# Two Helices Against the RelE Toxin

RelE is the toxin half of a bacterial toxin–antitoxin pair, and the patch of it considered here poses a mixed chemical problem. Its middle is greasy, built from methionine, isoleucine, phenylalanine and proline side chains. Around that lie features that want something different: a glutamate, several lysines and an arginine, tyrosines that can both stack and hydrogen-bond, and stretches of exposed backbone. A binder has to bury the grease without mishandling the charges.

The binder is a 76-residue miniprotein that meets this patch with two of its helices. Both the structures and the binding effects described here are computed, not measured.

Target, addiction module toxin RelE: MYYFIIMRFTVEKLPQAEAEIKSLEESQQKLLSDEYTKIETQGIEFVRVKPIQKEIFEIKPNELRSLFKYKAGKIIVVGVVFVKKTQKTPKEIIKLAKKRLKEV

Starting binder: MSNVDFGLELLAEYLDSYGDRLTPEDKRQVRAAFERSMRRADPEDREEVRRYVEAMGEIFIRAVLEAREEMRRRRQ

Co-folded model of the target and the binder:
Amino acid sequence: MYYFIIMRFTVEKLPQAEAEIKSLEESQQKLLSDEYTKIETQGIEFVRVKPIQKEIFEIKPNELRSLFKYKAGKIIVVGVVFVKKTQKTPKEIIKLAKKRLKEV
Amino acid sequence: MSNVDFGLELLAEYLDSYGDRLTPEDKRQVRAAFERSMRRADPEDREEVRRYVEAMGEIFIRAVLEAREEMRRRRQ
């Protein structure tokens, strides 16, 4: 059946998240790009995804974090990108993601 | 029971609650994707697993329902 197609999601980025990505080192931008490409070409189950709270999810790699929300049409919308400096995602960053992704 | 097995049992109950809205094939696809996703996430305890099932289960189910609806719409 269409298993591999079903779990692929288009990755969209809010303008503010795009700006955050552009502020990263080139090697970090490449790591994120590769992870997003896995979601788009292989499936979201092939990246490390963690629910942070209702409707807000976190993607890794390494110390990089993308906070996203699901959108109808098999789209995920990245609202915040940051470099994790502690084990827990800061409350301020989660709050920012909720604010930016409110309309999604 | 492992965290993965626990999660799969919770997922099975969640899938069953959808009744006829999910075909056996839909459930198989969701289960396979969910297992891969959860093994990769490697949740630490049963509470994290439960949160994972609720959040990620919904995403995979929505993906399957949207794909099936798209196929039905194209046949019409």

In the starting model, the binder's helix 3 covers most of the greasy surface. Its Y52 and A55 sit on the target's P51, M56 and I59 reach F57, F60 covers M7 and I44, and E66 hydrogen-bonds near Y70. Helix 2 handles the target's E45–R48 stretch, mainly through R36, S37 and R40. Each round below changes the best design so far, and a change is carried forward only if the result is predicted to be better.

## Round 1: R62Q

R62 is on the binder's helix 3, where its long, charged side chain lies against the target's Y70. The mutation keeps a polar group but shortens it and removes the charge.

On the matter of R62Q, predicted binding is about the same, so the best design so far stays as it was. Q62 has no steady contact with the target, and the binder's R40 loses a hydrogen bond to the backbone of F46. The arginine's contact with Y70 was probably worth little.

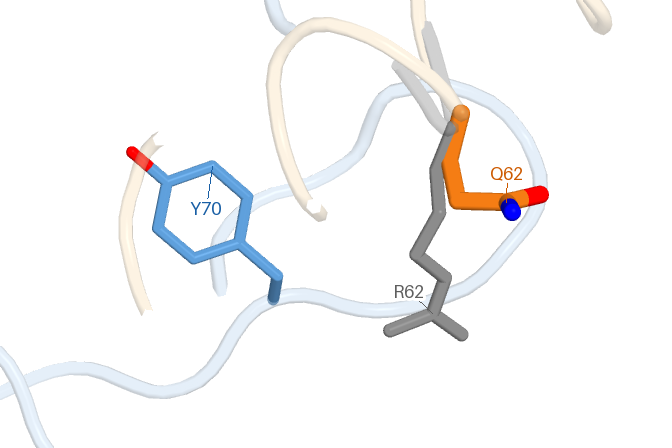
Close-up of R62Q beside the target's Y70, with the old side chain in gray, the new one in orange and the target in blue. These views use one predicted model apiece and draw its polar contacts as dashes; the text counts only contacts that most of the models share.

## Round 2: M56I + E66Y

Two helix 3 positions change together. M56 touches the target's V49 and F57. E66 hydrogen-bonds to Y70 and to the backbone of G73 and K74.

The interface with the target after M56I + E66Y is plausibly as stable as before, and neither mutation is kept. I56 still touches F57 but not V49, while Y66 rests on G73 and K74 without the acid's hydrogen bonds. Losses and gains may roughly cancel, though the pair can't be separated.

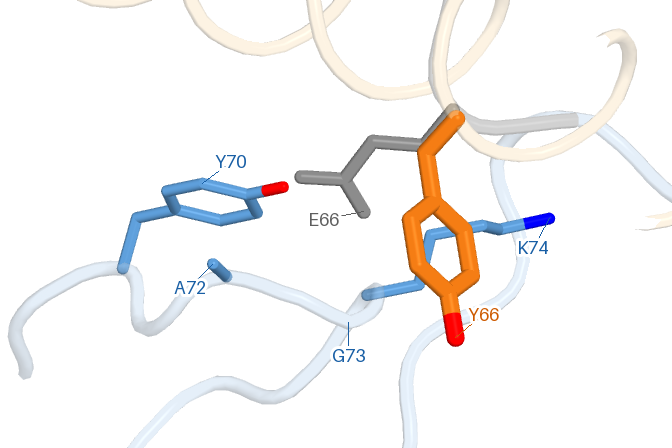
Close-up of E66Y with the target's Y70, A72, G73 and K74.

## Round 3: E48K + Y52M

Both positions are near the start of helix 3. E48 lies at the edge of the interface, just within reach of the target's K50. Y52 lays its ring on P51.

Should E48K + Y52M be adopted, the model expects the target to be held more weakly, so the design reverts. M52 still touches P51, but K48 has no steady contact, and R40's hydrogen bond to the backbone of F46 disappears. Putting a lysine near the target's lysine and giving up an aromatic ring could each hurt; this round can't say which matters more.

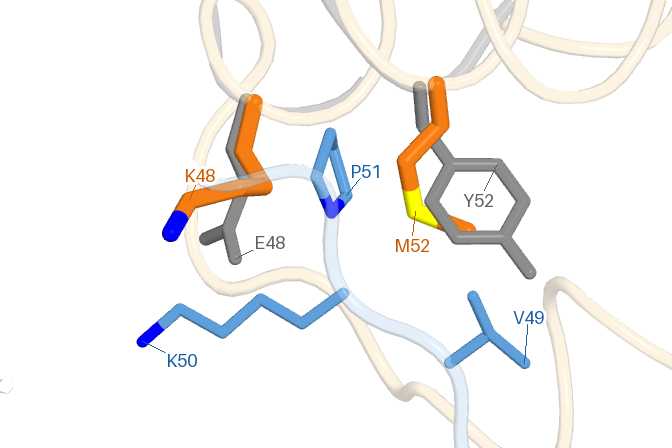
Close-up of Y52M and E48K with the target's V49, K50 and P51.

## Round 4: R62S

Position 62 comes up again, this time with a much smaller residue. The arginine in place still lies against the target's Y70.

R62S likely leaves complex formation unaffected, according to the prediction, and R62 stays. The small S62 still touches Y70, and the binder's I59 now reaches that tyrosine too. As with glutamine, losing the long charged chain seems to cost little here.

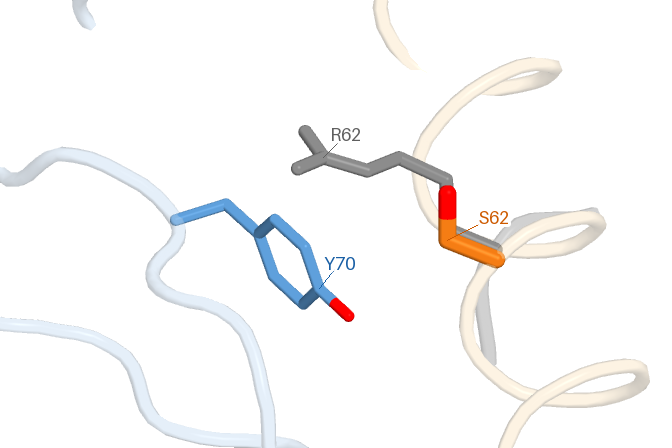
Close-up of R62S beside the target's Y70.

## Round 5: M56W

M56 still sits against the target's V49 and F57. Tryptophan offers far more surface, but it is rigid and bulky.

Following M56W, predicted binding to the target is reduced, and methionine remains. W56 touches I44 and V49 but gives up F57. The binder's Y52 gains a hydrogen bond to the backbone of V49, while A67 loses its contact with I6. The likely problem is size: the large ring system doesn't fit where a slimmer chain did.

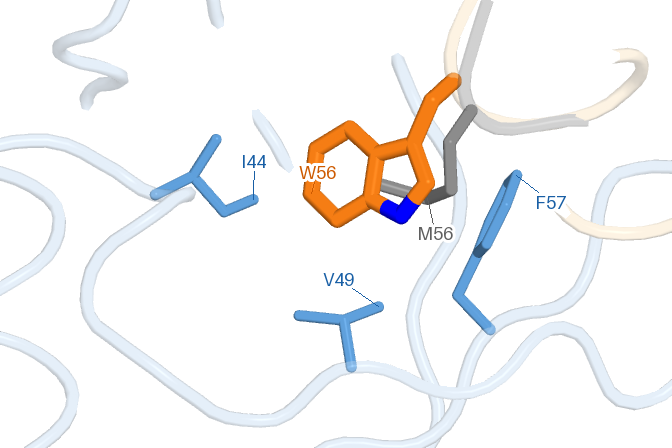
Close-up of M56W with the target's I44, V49 and F57.

## Round 6: M71I

M71 is near the far end of helix 3, where it covers the target's Y2. Isoleucine is also greasy, but branched and shorter.

On the matter of M71I, predicted binding is essentially unchanged, and M71 stays. I71 touches the same tyrosine, so one greasy side chain appears to do about as well as the other at this edge.

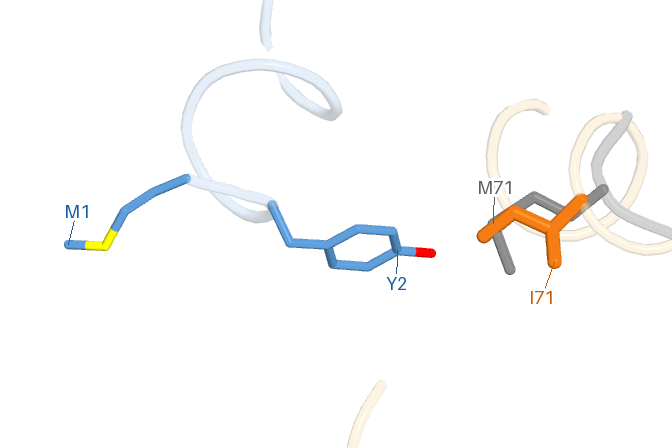
Close-up of M71I with the target's M1 and Y2.

## Round 7: S37K

S37 is a small residue on helix 2, resting against the target's E45. A lysine there could, on paper, pair with that glutamate.

The interface with the target after S37K is plausibly far less stable, and the serine is retained. The model no longer settles on a reliable placement for the binder, so there are no new contacts to interpret. One possible reason is that a long, positive side chain is poorly tolerated beside the binder's own R36 and R40.

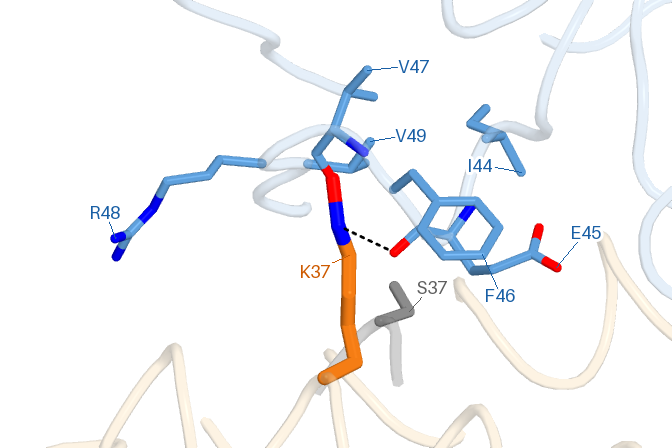
Close-up of S37K with the target's I44, E45, F46, V47, R48 and V49.

## Round 8: F60W

F60, on helix 3, fills the space over the target's M7 and I44. Tryptophan keeps the aromatic character and adds bulk.

Should F60W be adopted, the target is predicted to be held more weakly, so F60 stays. W60 touches the same two residues, and I59 picks up Y70. However, E66 loses its hydrogen bond to Y70, and A67 loses I6. The larger ring may push neighboring parts of the helix out of place.

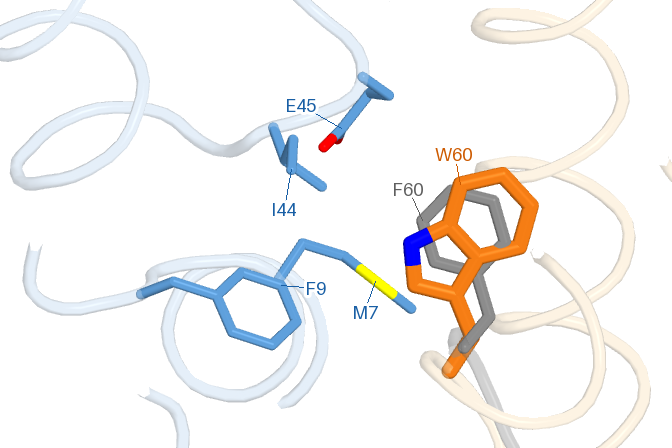
Close-up of F60W with the target's M7, F9, I44 and E45.

## Round 9: A55G

A55 is a small helix 3 residue touching the target's P51 and F57. Glycine removes even its methyl group, and glycine usually makes a helix more flexible.

A55G likely favors complex formation in the model, and it becomes part of the best design so far. G55 itself only grazes P51 and F57. Around it, I59 reaches F68, A63 reaches F9 and E66 now also lies against Y70, although V64 loses I6. Less bulk at 55 may let the helix settle closer.

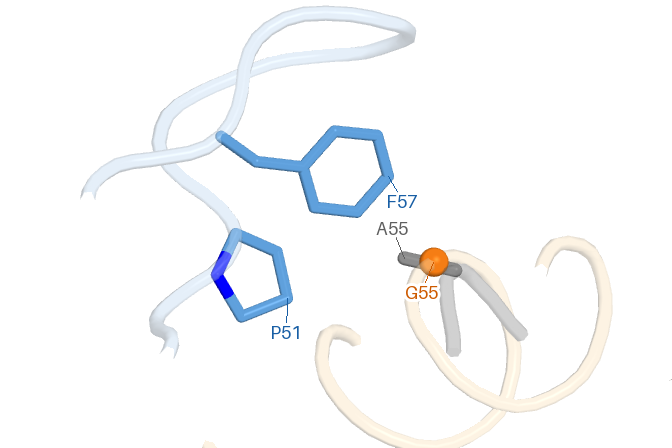
Close-up of A55G with the target's P51 and F57.

## Round 10: I59L

With G55 in place, I59 touches the target's F9, F57 and F68. Leucine has the same number of atoms, arranged with the branch one carbon further out.

Following I59L, predicted binding to the target is enhanced, and L59 is carried forward. It keeps F9 and F57 and trades F68 for Y70. Elsewhere, Q29 gains I6, Y52 gains K50 and A63 gains K74. The change in shape probably suits this aromatic pocket better.

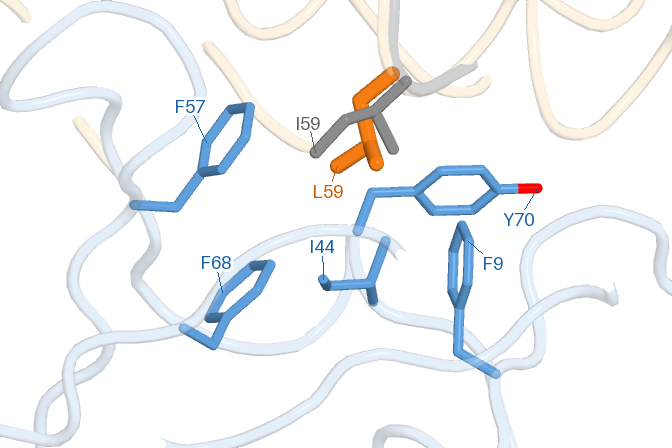
Close-up of I59L with the target's F9, I44, F57, F68 and Y70.

## Round 11: Y52L

Y52 now lies on the target's K50 and P51 and hydrogen-bonds to the backbone of V49. Leucine is greasy but has neither ring nor hydroxyl.

On the matter of Y52L, predicted binding suffers, and the tyrosine stays. L52 still touches K50 and P51, A33 gains E45 and L59 gains I44, while A63 loses K74. The loss could come from the missing ring, the missing hydrogen bond, or both.

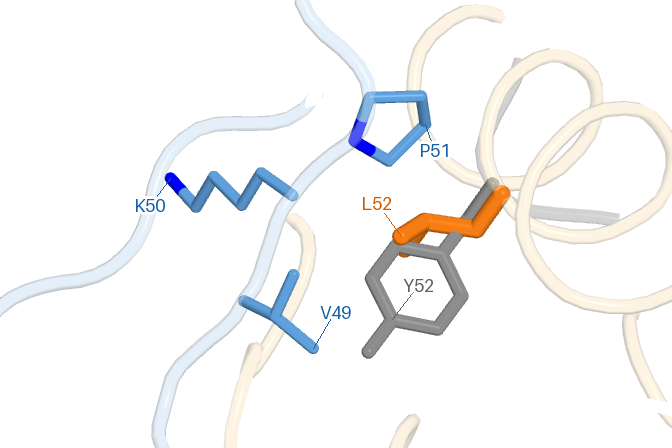
Close-up of Y52L with the target's V49, K50 and P51.

## Round 12: Q29V

Q29 is on helix 2, against the target's I6. Valine swaps its polar end for a compact greasy one.

The interface with the target after Q29V is plausibly as stable as before, so Q29 is kept. V29 turns to Y2 and Y3 instead of I6, and A33 gains E45. One set of modest contacts seems to have replaced another.

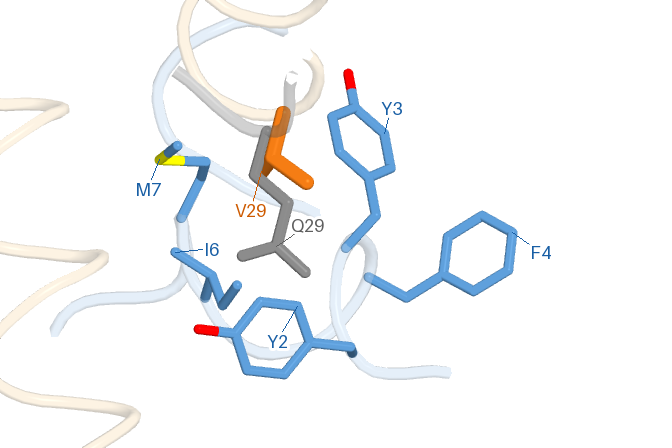
Close-up of Q29V with the target's Y2, Y3, F4, I6 and M7.

## Round 13: E66D

E66 hydrogen-bonds to the target's Y70 and to the backbone of G73 and K74, and also touches A72. Aspartate carries the same charge on a side chain one carbon shorter.

Should E66D be adopted, the target is predicted to be held more tightly, and D66 joins the best design so far. It keeps the hydrogen bonds to Y70 and the backbone of G73 but loses K74 and A72. The contact list alone doesn't explain a gain; perhaps the shorter acid is simply held in place more easily.

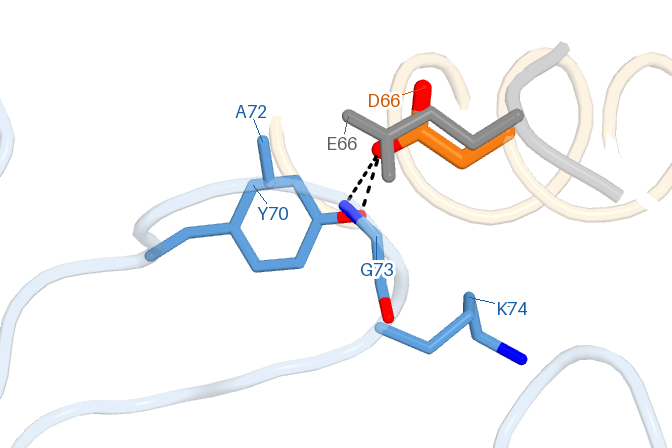
Close-up of E66D with the target's Y70, A72, G73 and K74.

## Round 14: A33G + R68D

A33, on helix 2, touches the target's M7. R68, on helix 3, has no steady contact with the target.

A33G + R68D likely leaves complex formation unaffected, by the model's estimate, and neither mutation is kept. G33 only grazes Y3 and E45, and D68 makes no steady contact either. The methyl group at 33 may contribute little, though a hidden trade between the two changes is possible.

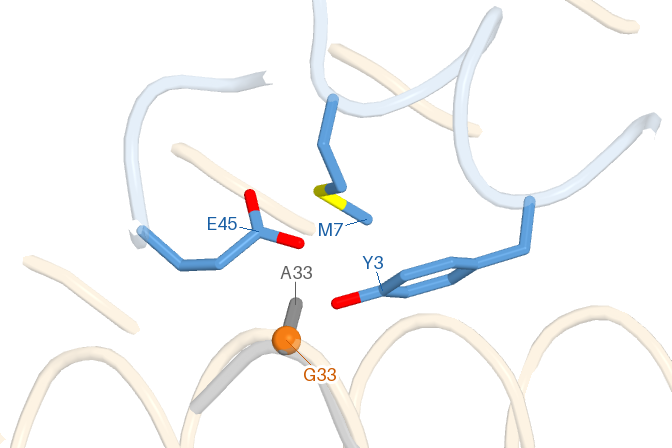
Close-up of A33G with the target's Y3, M7 and E45.

## Round 15: M56D + R68Y

M56 now touches the target's V49, P51 and F57, and aspartate would put a negative charge there. R68 still has no steady contact, and tyrosine gives it a large ring.

Following M56D + R68Y, predicted binding to the target is greatly reduced, and both mutations are dropped. The model finds no dependable way to dock this variant. A charge facing a greasy surface is a plausible cause, but R68Y can't be cleared of blame.

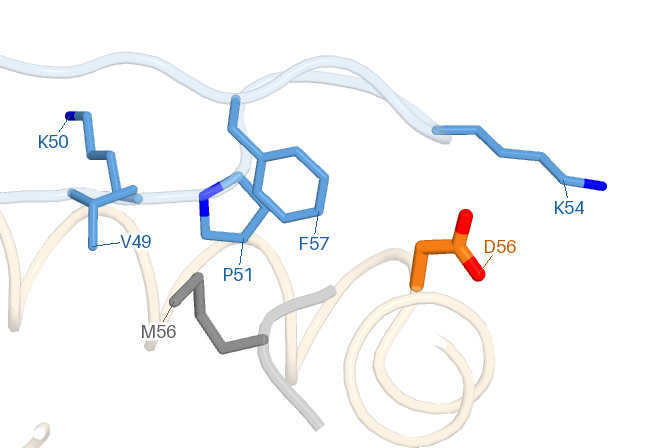
Close-up of M56D, laid onto the earlier design's pose, with the target's V49, K50, P51, K54 and F57.

## Round 16: A33K + F60E

A33 touches the target's M7, and F60 covers M7 and I44. This pair of mutations places a positive and a negative charge near the target's E45.

On the matter of A33K + F60E, predicted binding suffers badly, and the design reverts. K33 does form a salt bridge with E45, but E60 brings a like charge close to that same glutamate and gives up the greasy contacts of F60. That is the likelier cost, though the two were never tested apart.

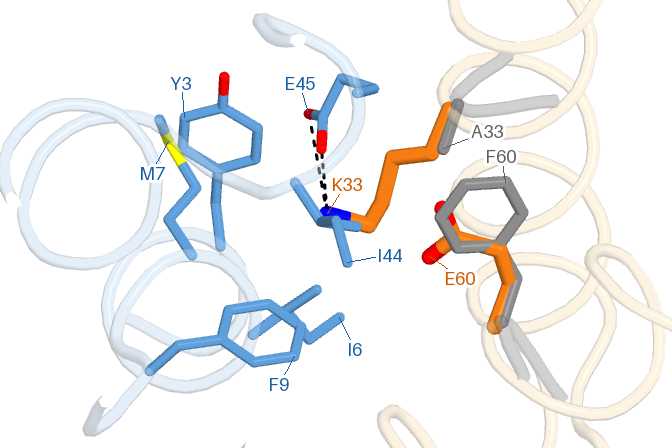
Close-up of A33K and F60E with the target's Y3, I6, M7, F9, I44 and E45.

## Round 17: R51E + Y52F

R51 only grazes the target's P51, and glutamate reverses its charge. Y52 touches K50 and P51 and hydrogen-bonds to the backbone of V49; phenylalanine keeps the ring but loses the hydroxyl.

The interface with the target after R51E + Y52F is plausibly more stable, and both mutations are carried forward. F52 holds K50 and P51 without the hydrogen bond, while E51 still only grazes P51. The ring seems to matter more than the hydroxyl, and a negative charge near the target's lysines may help, but the gain can't be divided between them.

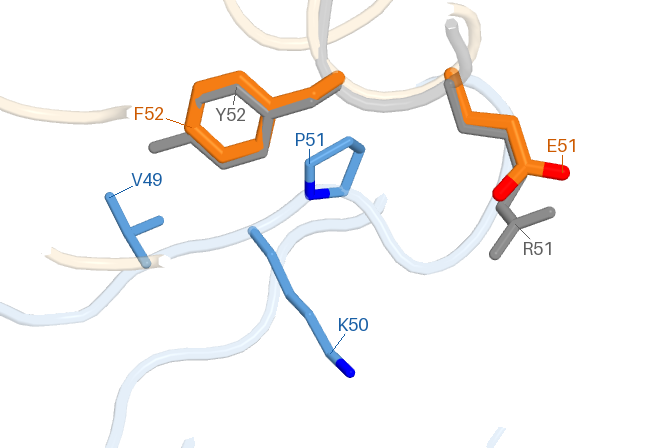
Close-up of Y52F and R51E with the target's V49, K50 and P51.

## Round 18: L59I

This mutation returns position 59 to its original residue within the improved design. L59 touches the target's F9, F57 and Y70.

Should L59I be adopted, the target is predicted to be held more weakly, so L59 stays. I59 goes back to F9, F57 and F68, and D66 loses its packing against Y70. Leucine's shape again appears to suit the pocket better.

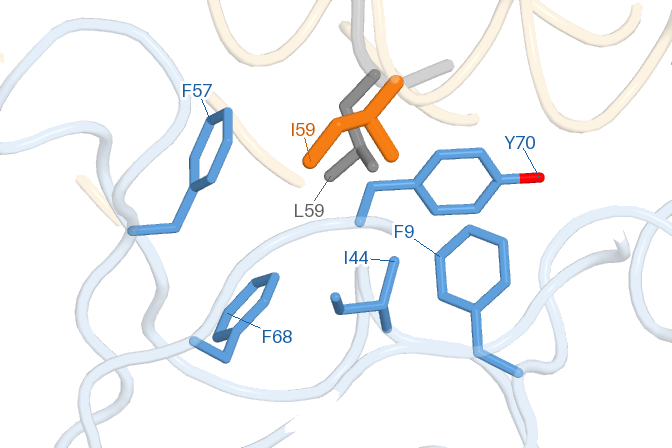
Close-up of L59I with the target's F9, I44, F57, F68 and Y70.

## The final design

The best design overall is the one from round 17. It carries R51E, Y52F, A55G, I59L and E66D, and is predicted to bind far better than the start.

Final binder: MSNVDFGLELLAEYLDSYGDRLTPEDKRQVRAAFERSMRRADPEDREEVREFVEGMGELFIRAVLDAREEMRRRRQ

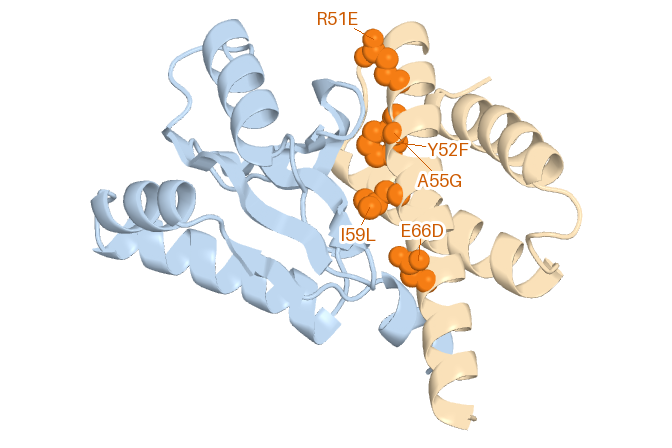
The whole final complex, with the target in pale blue, the binder in pale orange and the side chains that differ from the start as orange spheres.

## What this target wants from a binder

The predictions favor a helix 3 that is greasy, well fitted and not overfilled. Position 52 wants an aromatic ring over the target's K50 and P51: leucine is predicted to be worse, methionine was worse alongside E48K, and phenylalanine came with a gain alongside R51E. Position 56 suits methionine's slim, flexible chain; tryptophan is too much, and aspartate was part of a severe loss. Position 59 prefers leucine to isoleucine, a result seen in both directions. Position 60 wants phenylalanine over M7 and I44, without tryptophan's extra bulk and probably without a charge facing E45.

Small can also be better. Glycine at 55 helps, and at 66 a short acid that reaches Y70 and the backbone of G73 is predicted to beat a longer one.

On helix 2, position 37 should stay small, since lysine there is predicted to be very costly even with E45 nearby. Some positions leave room for other goals: 62 tolerates glutamine or serine, 71 tolerates isoleucine and 29 tolerates valine, all with little predicted change.

The broader lesson is that counting contacts isn't enough. Two of the gains came from trimming a side chain, while several bulkier or newly charged ones were predicted to weaken the complex even when they touched the right residues.